Antibody Fv variants against a plant DC-UbP/UBTD2 N-terminal domain-containing protein

The starting design was an antibody Fv that sat against a mostly helical surface of a DC-UbP/UBTD2 N-terminal domain-containing protein from green plants, mainly through its heavy chain. All structures and effects on binding described here are computed predictions, not measurements.

Target: MGCAGSTPAKGDGNVKKIRKPKPWKHPQPITKSQLVQMREEFWDTAPHYGGRKEIWDALRAASEADLTLAQAIVDSAGVIVQNADLTICYDERGAKYELPKYVLSEPTNIIRDS

Starting design: VH: DVQLQESGPGLVKPSQSLSLTCSVTGYSITGDAYFNWIRQFPGNKLEWMGYIFFGVLISYNPSLKNRVSITRDTSKNQFFLKLNSVTAEDTARYYCTRQKRGKAYWGQGTLVTVSA VL: DIVMTQSQKFMSTSVGDRVSITCKASQNIENKLAWYQQKPGQSPKLLIYSASNRFTGVPDRFTGSGSGTDFTLTINNMKSEDLADYFCQQDFSSPTTFGAGTKLELK

Here is the predicted structure of the unmutated complex.
């Protein structure tokens, strides 16, 4: 998967302040352990399809930080935010970064492991 | 100028854990940089062990599996390496580094010997 | 993992010579290649980053070239202080990996 279509203009980002995704349900209830595994697989594979290593790492760092720190990371790394919940972002060269909700927040139907 | 200094015990017994500290001056460990642990074996082979990025994102070399952990103390501007279940094959000089946009600074390194 | 190959482990040279050290990546790494110098008892010191950019304080007799899979570090007018081990490193994909090194020796 590479970047397809148009490149957004630099400094033309529509979103300045990020937020968590709205509450959502996974199609099937999953455990925390399964969620962790899904997240690791995503972060291991997505960079192979395009984008820059530093931007992917910044987005991963933001996904693991509280909202205040995540905002600082996104701003410092020069991530251009399309969707306030970080599900769609770009870099200054126009590469597109799509993040599934499961790397950004827990679904409401998560199963506790114990 | 960024300075990094490794510290910790130089001798560790097999099956125990090796624990090291990297003390950083001149740059915050929560900044826009990768802070790495890299070791150099006898015979000069270099192996990246893992990093902390922005003080929050931690990543490990898959070759170390579940043996390695990296943690931090932002109030002291330090980050730490713990390597569990060591053997003689973990004998190496351990370095901490800071990398930002290709530019890199290395500590002096500390020799850790794993021996009975 | 991306394998970095430095095919010559040792190179014999003389002061004043032009020396070329090669590094080959097992896949395209663009220009995400660094060169390090290491003298006995010292930590590695960055010489070249992004394949061709000299790091601060590195003499201009050190030049890096190449892109993709084939990279070269060239030392013009070799000096005795340049006798050291030289390593390449890729930082294109995780885990970052290093070549096995090339040791420069006097003839």
């Amino acid at each position: 998967m590479g970047c397809a279509g148009s490149t957004p203009a630099k400094g033309d980002g529509n979103v300045k302040k990020i937020r968590k995704p709205k509450p959502w349900k996974h199609p099937q209830p999953i455990t925390k352990s399964q969620l962790v595994q899904m997240r690791e697989e995503f972060w291991d594979t997505a960079p192979h399809y395009g984008g820059r290593k530093e931007i992917w790492d910044a987005l991963r760092a933001a996904s693991e930080a509280d909202l205040t720190l995540a905002q600082a990371i996104v701003d410092s790394a020069g991530v251009i935010v399309q969707n306030a919940d970080l599900t769609i972002c770009y870099d200054e060269r126009g590469a597109k970064y799509e993040l599934p909700k499961y790397v950004l927040s827990e679904p409401t139907n998560i199963i506790r492991d114990s | 100028d960024v300075q990094l200094q490794e510290s910790g015990p130089g001798l560790v017994k097999p099956s125990q854990s090796l624990s090291l500290t990297c003390s950083v001056t001149g740059y915050s460990i929560t900044g826009d940089a990768y802070f790495n642990w890299i070791r150099q074996f006898p015979g000069n082979k270099l192996e990246w062990m893992g990093y902390i990025f922005f003080g929050v994102l931690i990543s490990y070399n898959p070759s170390l599996k579940n043996r390695v952990s990296i943690t931090r103390d932002t109030s002291k501007n330090q980050f730490f390496l713990k390597l569990n279940s060591v053997t003689a094959e973990d004998t190496a000089r351990y370095y901490c580094t800071r990398q930002k946009r290709g530019k890199a600074y290395w500590g002096q390194g500390t020799l850790v010997t794993v021996s009975a | 993992d991306i394998v970095m190959t430095q095919s010559q482990k040792f190179m014999s040279t003389s002061v004043g010579d032009r020396v070329s050290i090669t590094c080959k990546a097992s896949q395209n790494i663009e220009n995400k290649l660094a060169w390090y110098q290491q003298k006995p008892g010292q930590s590695p010191k960055l010489l070249i980053y992004s394949a061709s950019n000299r790091f601060t304080g590195v003499p201009d007799r050190f030049t890096g070239s190449g892109s993709g899979t084939d990279f070269t570090l060239t030392i013009n007018n070799m000096k005795s202080e340049d006798l050291a081990d030289y390593f390449c490193q890729q930082d294109f994909s995780s885990p970052t990996t290093f070549g096995a090194g090339t040791k420069l020796e006097l003839k």

H: and L: mark the antibody's heavy and light chains, each numbered sequentially; residues without a prefix are the target's. Initially, H:Y34 in CDR-H1 hydrogen-bonded to K53 and D57. In CDR-H2, H:F53, H:F54, H:V56 and H:L57 covered helical residues from D57 to S76. L:D91 in CDR-L3 formed a salt bridge with K53.

1. The first variant combined H:V56L, H:L57F and L:D91S. H:V56 had rested on A61 and L69, H:L57 had met D57, R60 and A61, and L:D91 had paired with K53. Modeling suggested that the binder lost much of its affinity. No reliable pose emerged; crowding by the larger side chains, loss of the salt bridge, or both may have been responsible.

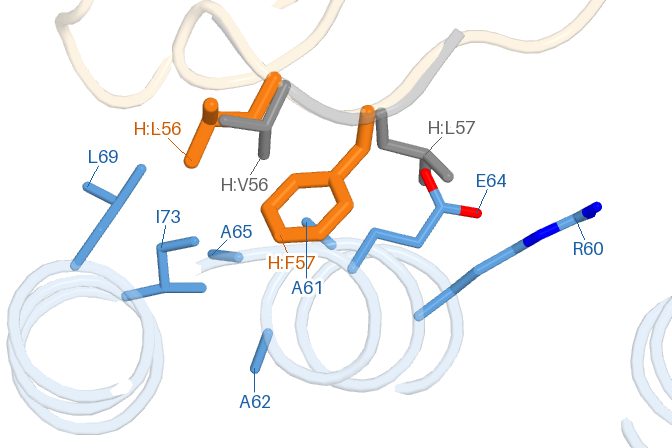
H:V56L and H:L57F laid onto the earlier pose near R60, A61 and L69, with old side chains gray, new ones orange and target residues blue. These views use one predicted model apiece and draw its polar contacts as dashes; the text follows the consensus of the predictions, so the two can differ.

2. H:Y51W replaced a CDR-H2 tyrosine that only grazed D57. Against the starting design, it likely won on binding. The tryptophan lay against D57, its broader ring presumably covering surface that tyrosine hardly reached. This became the best design so far.

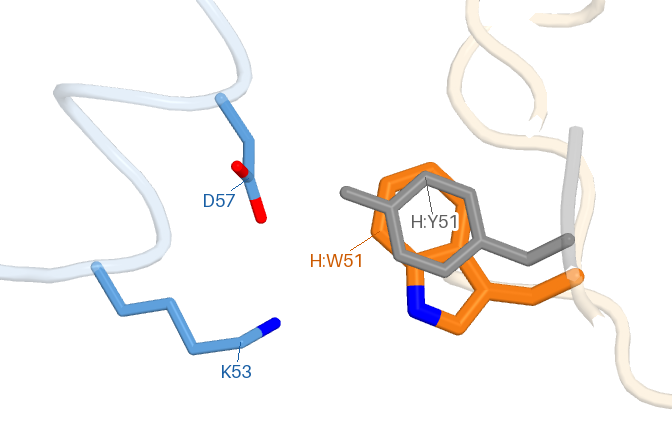
H:Y51W beside K53 and D57.

3. H:F54G removed a ring that contacted A58, I73 and S76. With this replacement, predicted binding weakened sharply. The model could not place the Fv with confidence, suggesting that this design relied on the ring's nonpolar contact and had nothing to compensate for its loss.

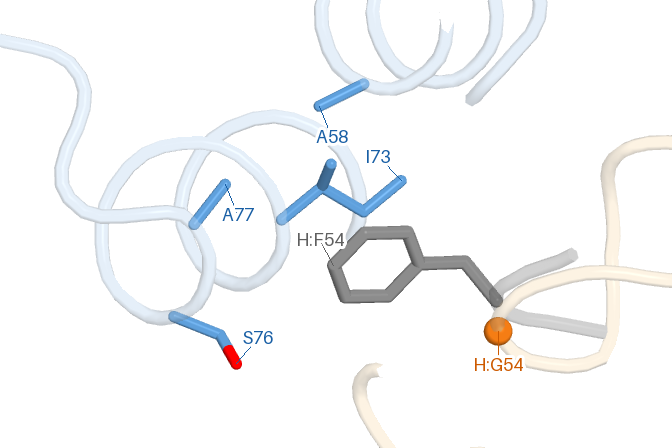
H:F54G laid onto the earlier pose near A58, I73 and S76.

4. H:L57F was paired with L:F92W. The leucine had lain across D57, R60 and A61, while the CDR-L3 phenylalanine had brushed K53. This form was predicted to perform far worse than the best design so far. Its placement was uncertain, and either enlarged side chain might have fitted poorly.

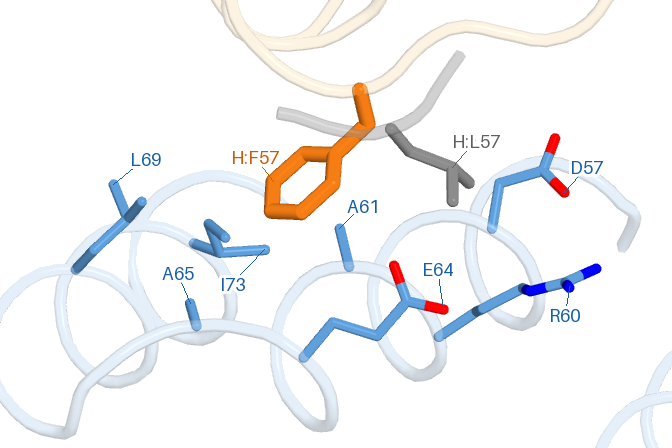
H:L57F near D57, R60 and A61.

5. H:F53V shortened a side chain that rested on D57 and A58. Its computed effect was to reduce binding greatly. No dependable pose remained, probably because a short, branched valine could not cover the helix as the flat ring had.

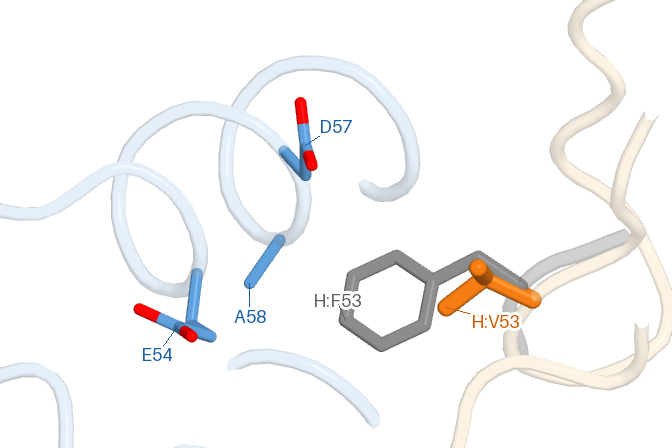
H:F53V laid onto the earlier pose near E54, D57 and A58.

6. H:Y34A, H:F54M and H:L57N were made together. H:Y34 had hydrogen-bonded to K53 and D57 and touched E54, H:F54 had met A58, I73 and S76, and H:L57 had covered D57, R60 and A61. Modeling suggested a large loss of affinity. The complex was poorly defined, plausibly because hydrogen bonds and nonpolar packing were given up at once.

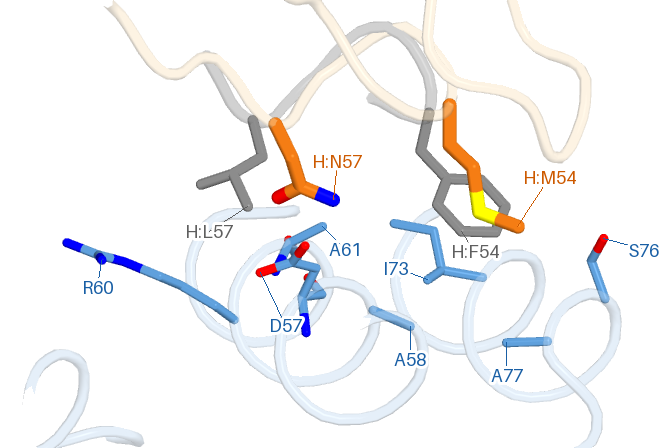
H:F54M and H:L57N laid onto the earlier pose near D57, A61 and I73.

7. H:W51Y restored the original tyrosine, alongside H:K100S in CDR-H3. The tryptophan had leaned on D57; the lysine had no consistent target contact. Against the best design so far, the pair likely lost on binding. H:Y51 only skimmed K53 and D57, and H:S100 made no lasting contact. This agreed with variant 2, although a cost from the serine could not be excluded.

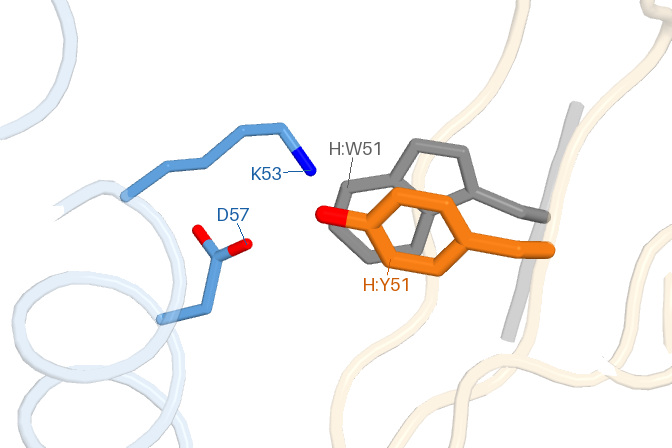
H:W51Y beside K53 and D57.

8. H:W51D and H:V56L replaced residues touching D57 and L69, respectively. With both, predicted binding weakened greatly. No trustworthy pose was found. An aspartate close to D57 could have been repelled, but the longer leucine might also have interfered.

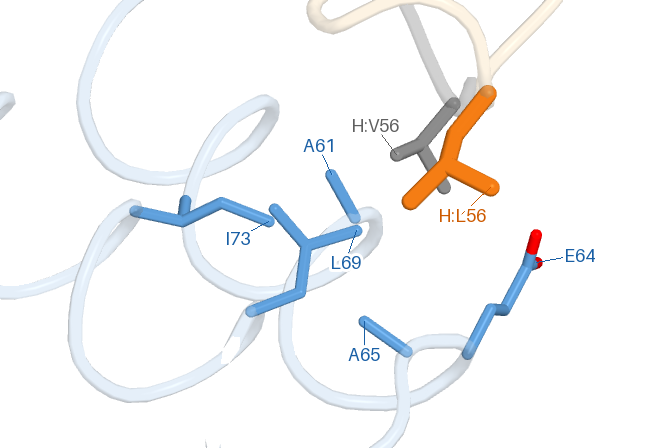
H:V56L near A61, E64 and L69.

9. H:D32G in CDR-H1 was combined with H:Q99E in CDR-H3. The aspartate had lightly touched S76 and A77, and the glutamine had no persistent contact. This form was expected to bind better than the best design so far. H:G32 grazed E54 and S76, and H:E99 made no steady contact, but the unchanged H:R101 gained a salt bridge with E54. Either replacement may have let the loops settle to allow that pairing. Both were carried forward with H:W51.

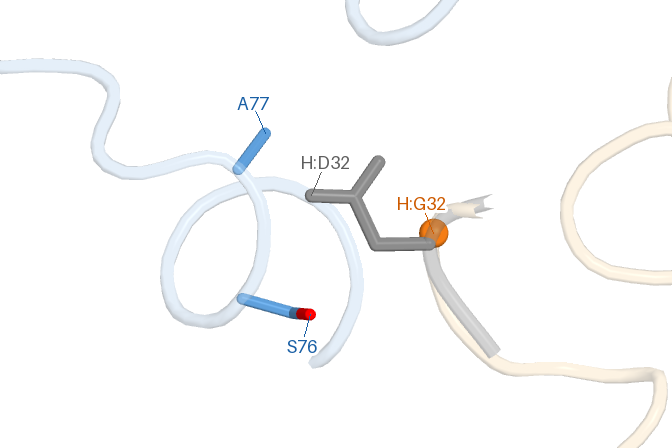
H:D32G near S76 and A77.

10. H:F54Q and H:V56N introduced amides where phenylalanine had met A58, A61, I73 and S76, and valine had met A61 and L69. The modeled effect was a steep reduction in binding. The Fv had no well-defined position, possibly because this largely nonpolar patch offered the amides few hydrogen-bond partners.

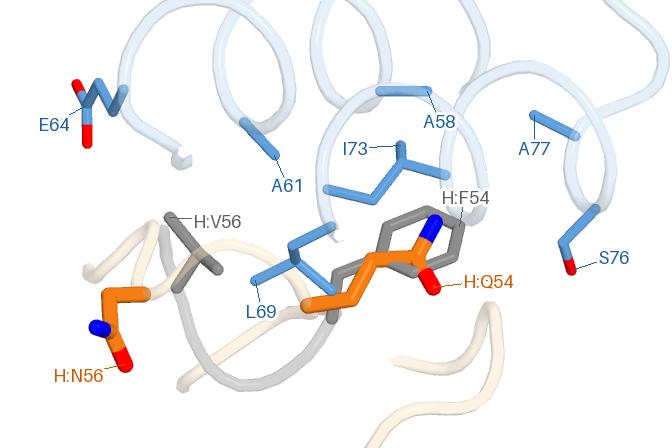
H:F54Q and H:V56N laid onto the earlier pose near A61, L69 and I73.

11. H:Y34W replaced the tyrosine that hydrogen-bonded to K53 and D57. Modeling suggested that affinity fell a long way. The tryptophan contacted K53, E54 and D57 and still hydrogen-bonded to D57, but the K53 bond disappeared, the pose shifted, and H:V56 left A61. The bulkier ring apparently fitted only by disturbing the wider interface.

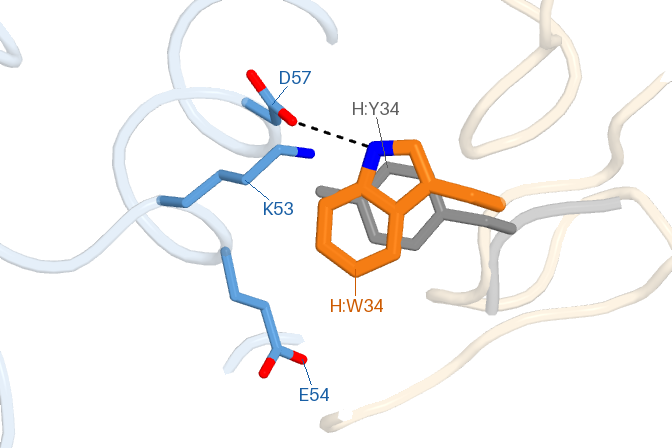
H:Y34W beside K53, E54 and D57.

12. H:G32N accompanied H:Y34F. The glycine had skimmed E54 and S76, and the tyrosine had bonded to K53 and D57. Against the best design so far, the pair likely lost heavily on binding. The model gave no credible placement. Phenylalanine lacks the hydrogen-bonding hydroxyl, though adding a side chain at H:32 could also have mattered.

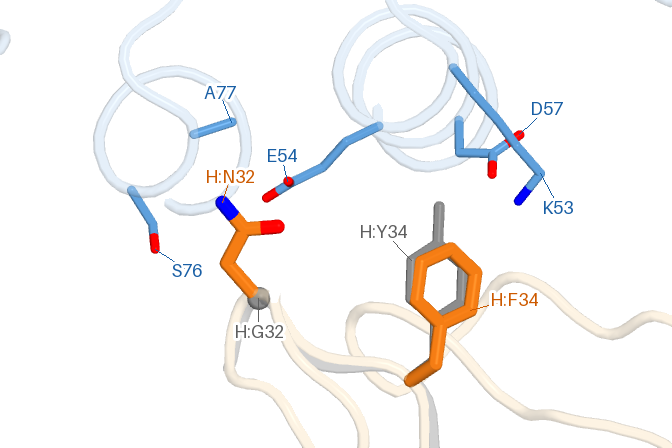
H:G32N and H:Y34F laid onto the earlier pose near K53, D57 and S76.

13. H:Y34H, H:F53H and H:F54K changed the aromatic residues that met K53 and D57, D57 and A58, and the patch from A58 to S76, respectively. With these replacements, predicted binding weakened severely. No pose was convincing. The smaller histidines may have fallen short of their partners, and lysine would have brought charge to a nonpolar surface.

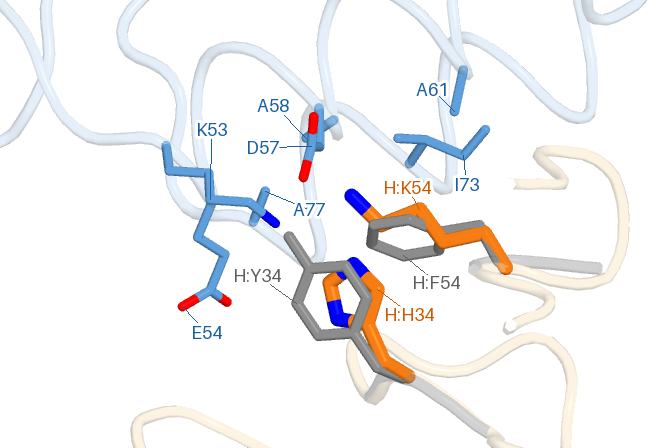
H:Y34H and H:F54K laid onto the earlier pose near D57, A58 and I73.

14. H:Y27W in CDR-H1, H:F54G and H:G102D in CDR-H3 came together. H:F54 had contacted A58, A61, I73 and S76, while the other two had no stable contact. This form was predicted to perform far better than the best design so far. H:W27 lay against S76, H:G54 grazed L69 and I73, and H:D102 brushed E54. Elsewhere, H:T30 reached L69, the H:G32 backbone hydrogen-bonded to S76, and H:Y34 pressed against E54. Removing the ring may have made room for CDR-H1, whose new contacts supplied the compensation missing in variant 3. No single replacement could be credited, and all three were kept.

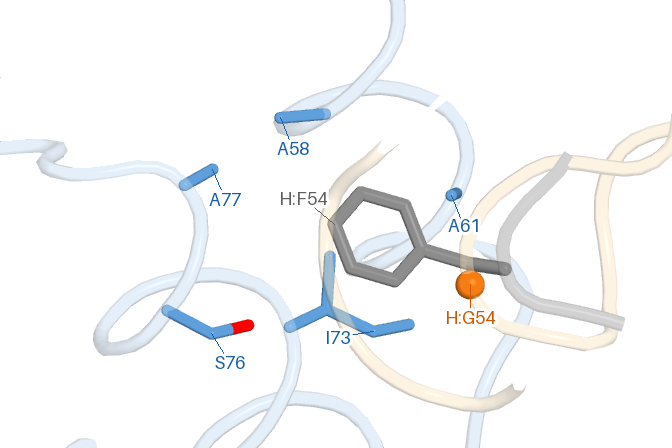
H:F54G near A58, A61, I73 and S76.

15. H:G54W was paired with H:K100R. The glycine had lightly touched L69 and I73, and the lysine now hydrogen-bonded to the S76 backbone. The computed effect was to reduce binding substantially. H:W54 contacted A61, I73 and S76, but H:R100 held no steady contact, H:W27 and H:G32 lost their interactions with S76, and H:T30 left L69. The large ring may have displaced CDR-H1, with the lost lysine bond a possible further cost.

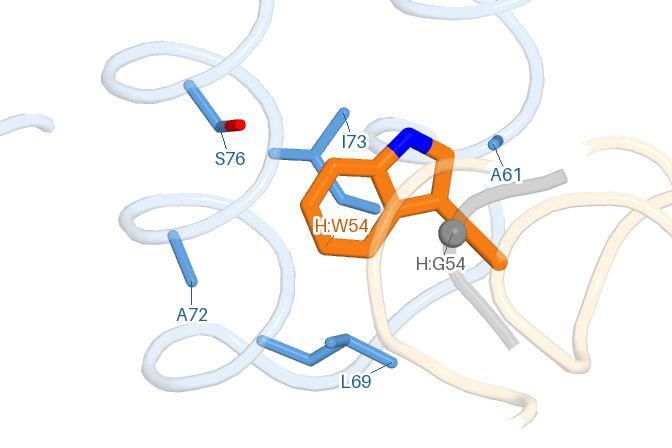
H:G54W near A61, I73 and S76.

16. H:Y34I replaced the tyrosine that lay against E54 and D57 and hydrogen-bonded to D57. Modeling suggested that the binder lost a great deal of affinity. Its pose became uncertain, probably because isoleucine offered neither the ring's reach nor its hydroxyl.

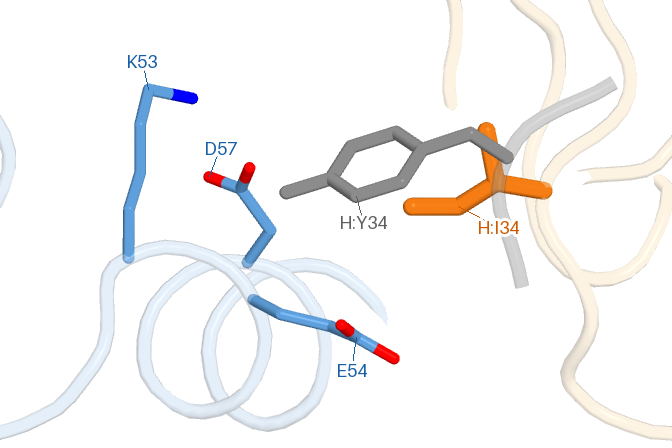
H:Y34I laid onto the earlier pose near K53, E54 and D57.

The best design overall was variant 14, carrying H:Y27W, H:D32G, H:Y51W, H:F54G, H:Q99E and H:G102D with an unchanged light chain. It had a confidently modeled interface and was predicted to bind far better than the starting design.

Final design: VH: DVQLQESGPGLVKPSQSLSLTCSVTGWSITGGAYFNWIRQFPGNKLEWMGWIFGGVLISYNPSLKNRVSITRDTSKNQFFLKLNSVTAEDTARYYCTREKRDKAYWGQGTLVTVSA VL: DIVMTQSQKFMSTSVGDRVSITCKASQNIENKLAWYQQKPGQSPKLLIYSASNRFTGVPDRFTGSGSGTDFTLTINNMKSEDLADYFCQQDFSSPTTFGAGTKLELK

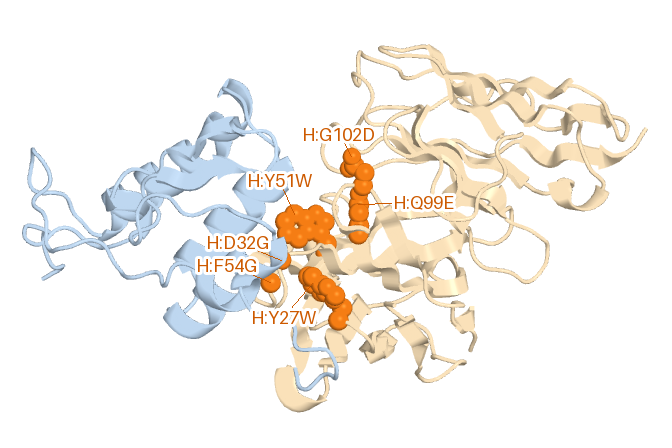
The whole final complex, with the target pale blue, the binder pale orange and side chains that differ from the start as orange spheres.

The predictions favored surrounding D57 with a hydrogen-bonding tyrosine at H:34, tryptophan at H:51 and phenylalanine at H:53, each supported by single replacements. The best design also kept aliphatic H:V56 against E64 and L69, and H:L57 against D57, R60 and A61, although these were only ever changed in combination.

Around S76, the favored arrangement used H:W27 for packing and the H:G32 backbone and H:K100 for hydrogen bonds, with H:T30 on L69. The acidic E54 and E92 suited a positive side chain: H:R101 formed salt bridges with both and bonded to the A77 backbone, despite lying near the like-charged R52. H:54 depended on its surroundings, favoring phenylalanine over glycine early on, while glycine accompanied the more closely engaged CDR-H1.

The predictions argued against replacing H:Y34 or shrinking H:W51 or H:F53. Less certainly, they discouraged larger or polar residues at H:56 and H:57, and bulk at H:54 once CDR-H1 lay against L69 and S76.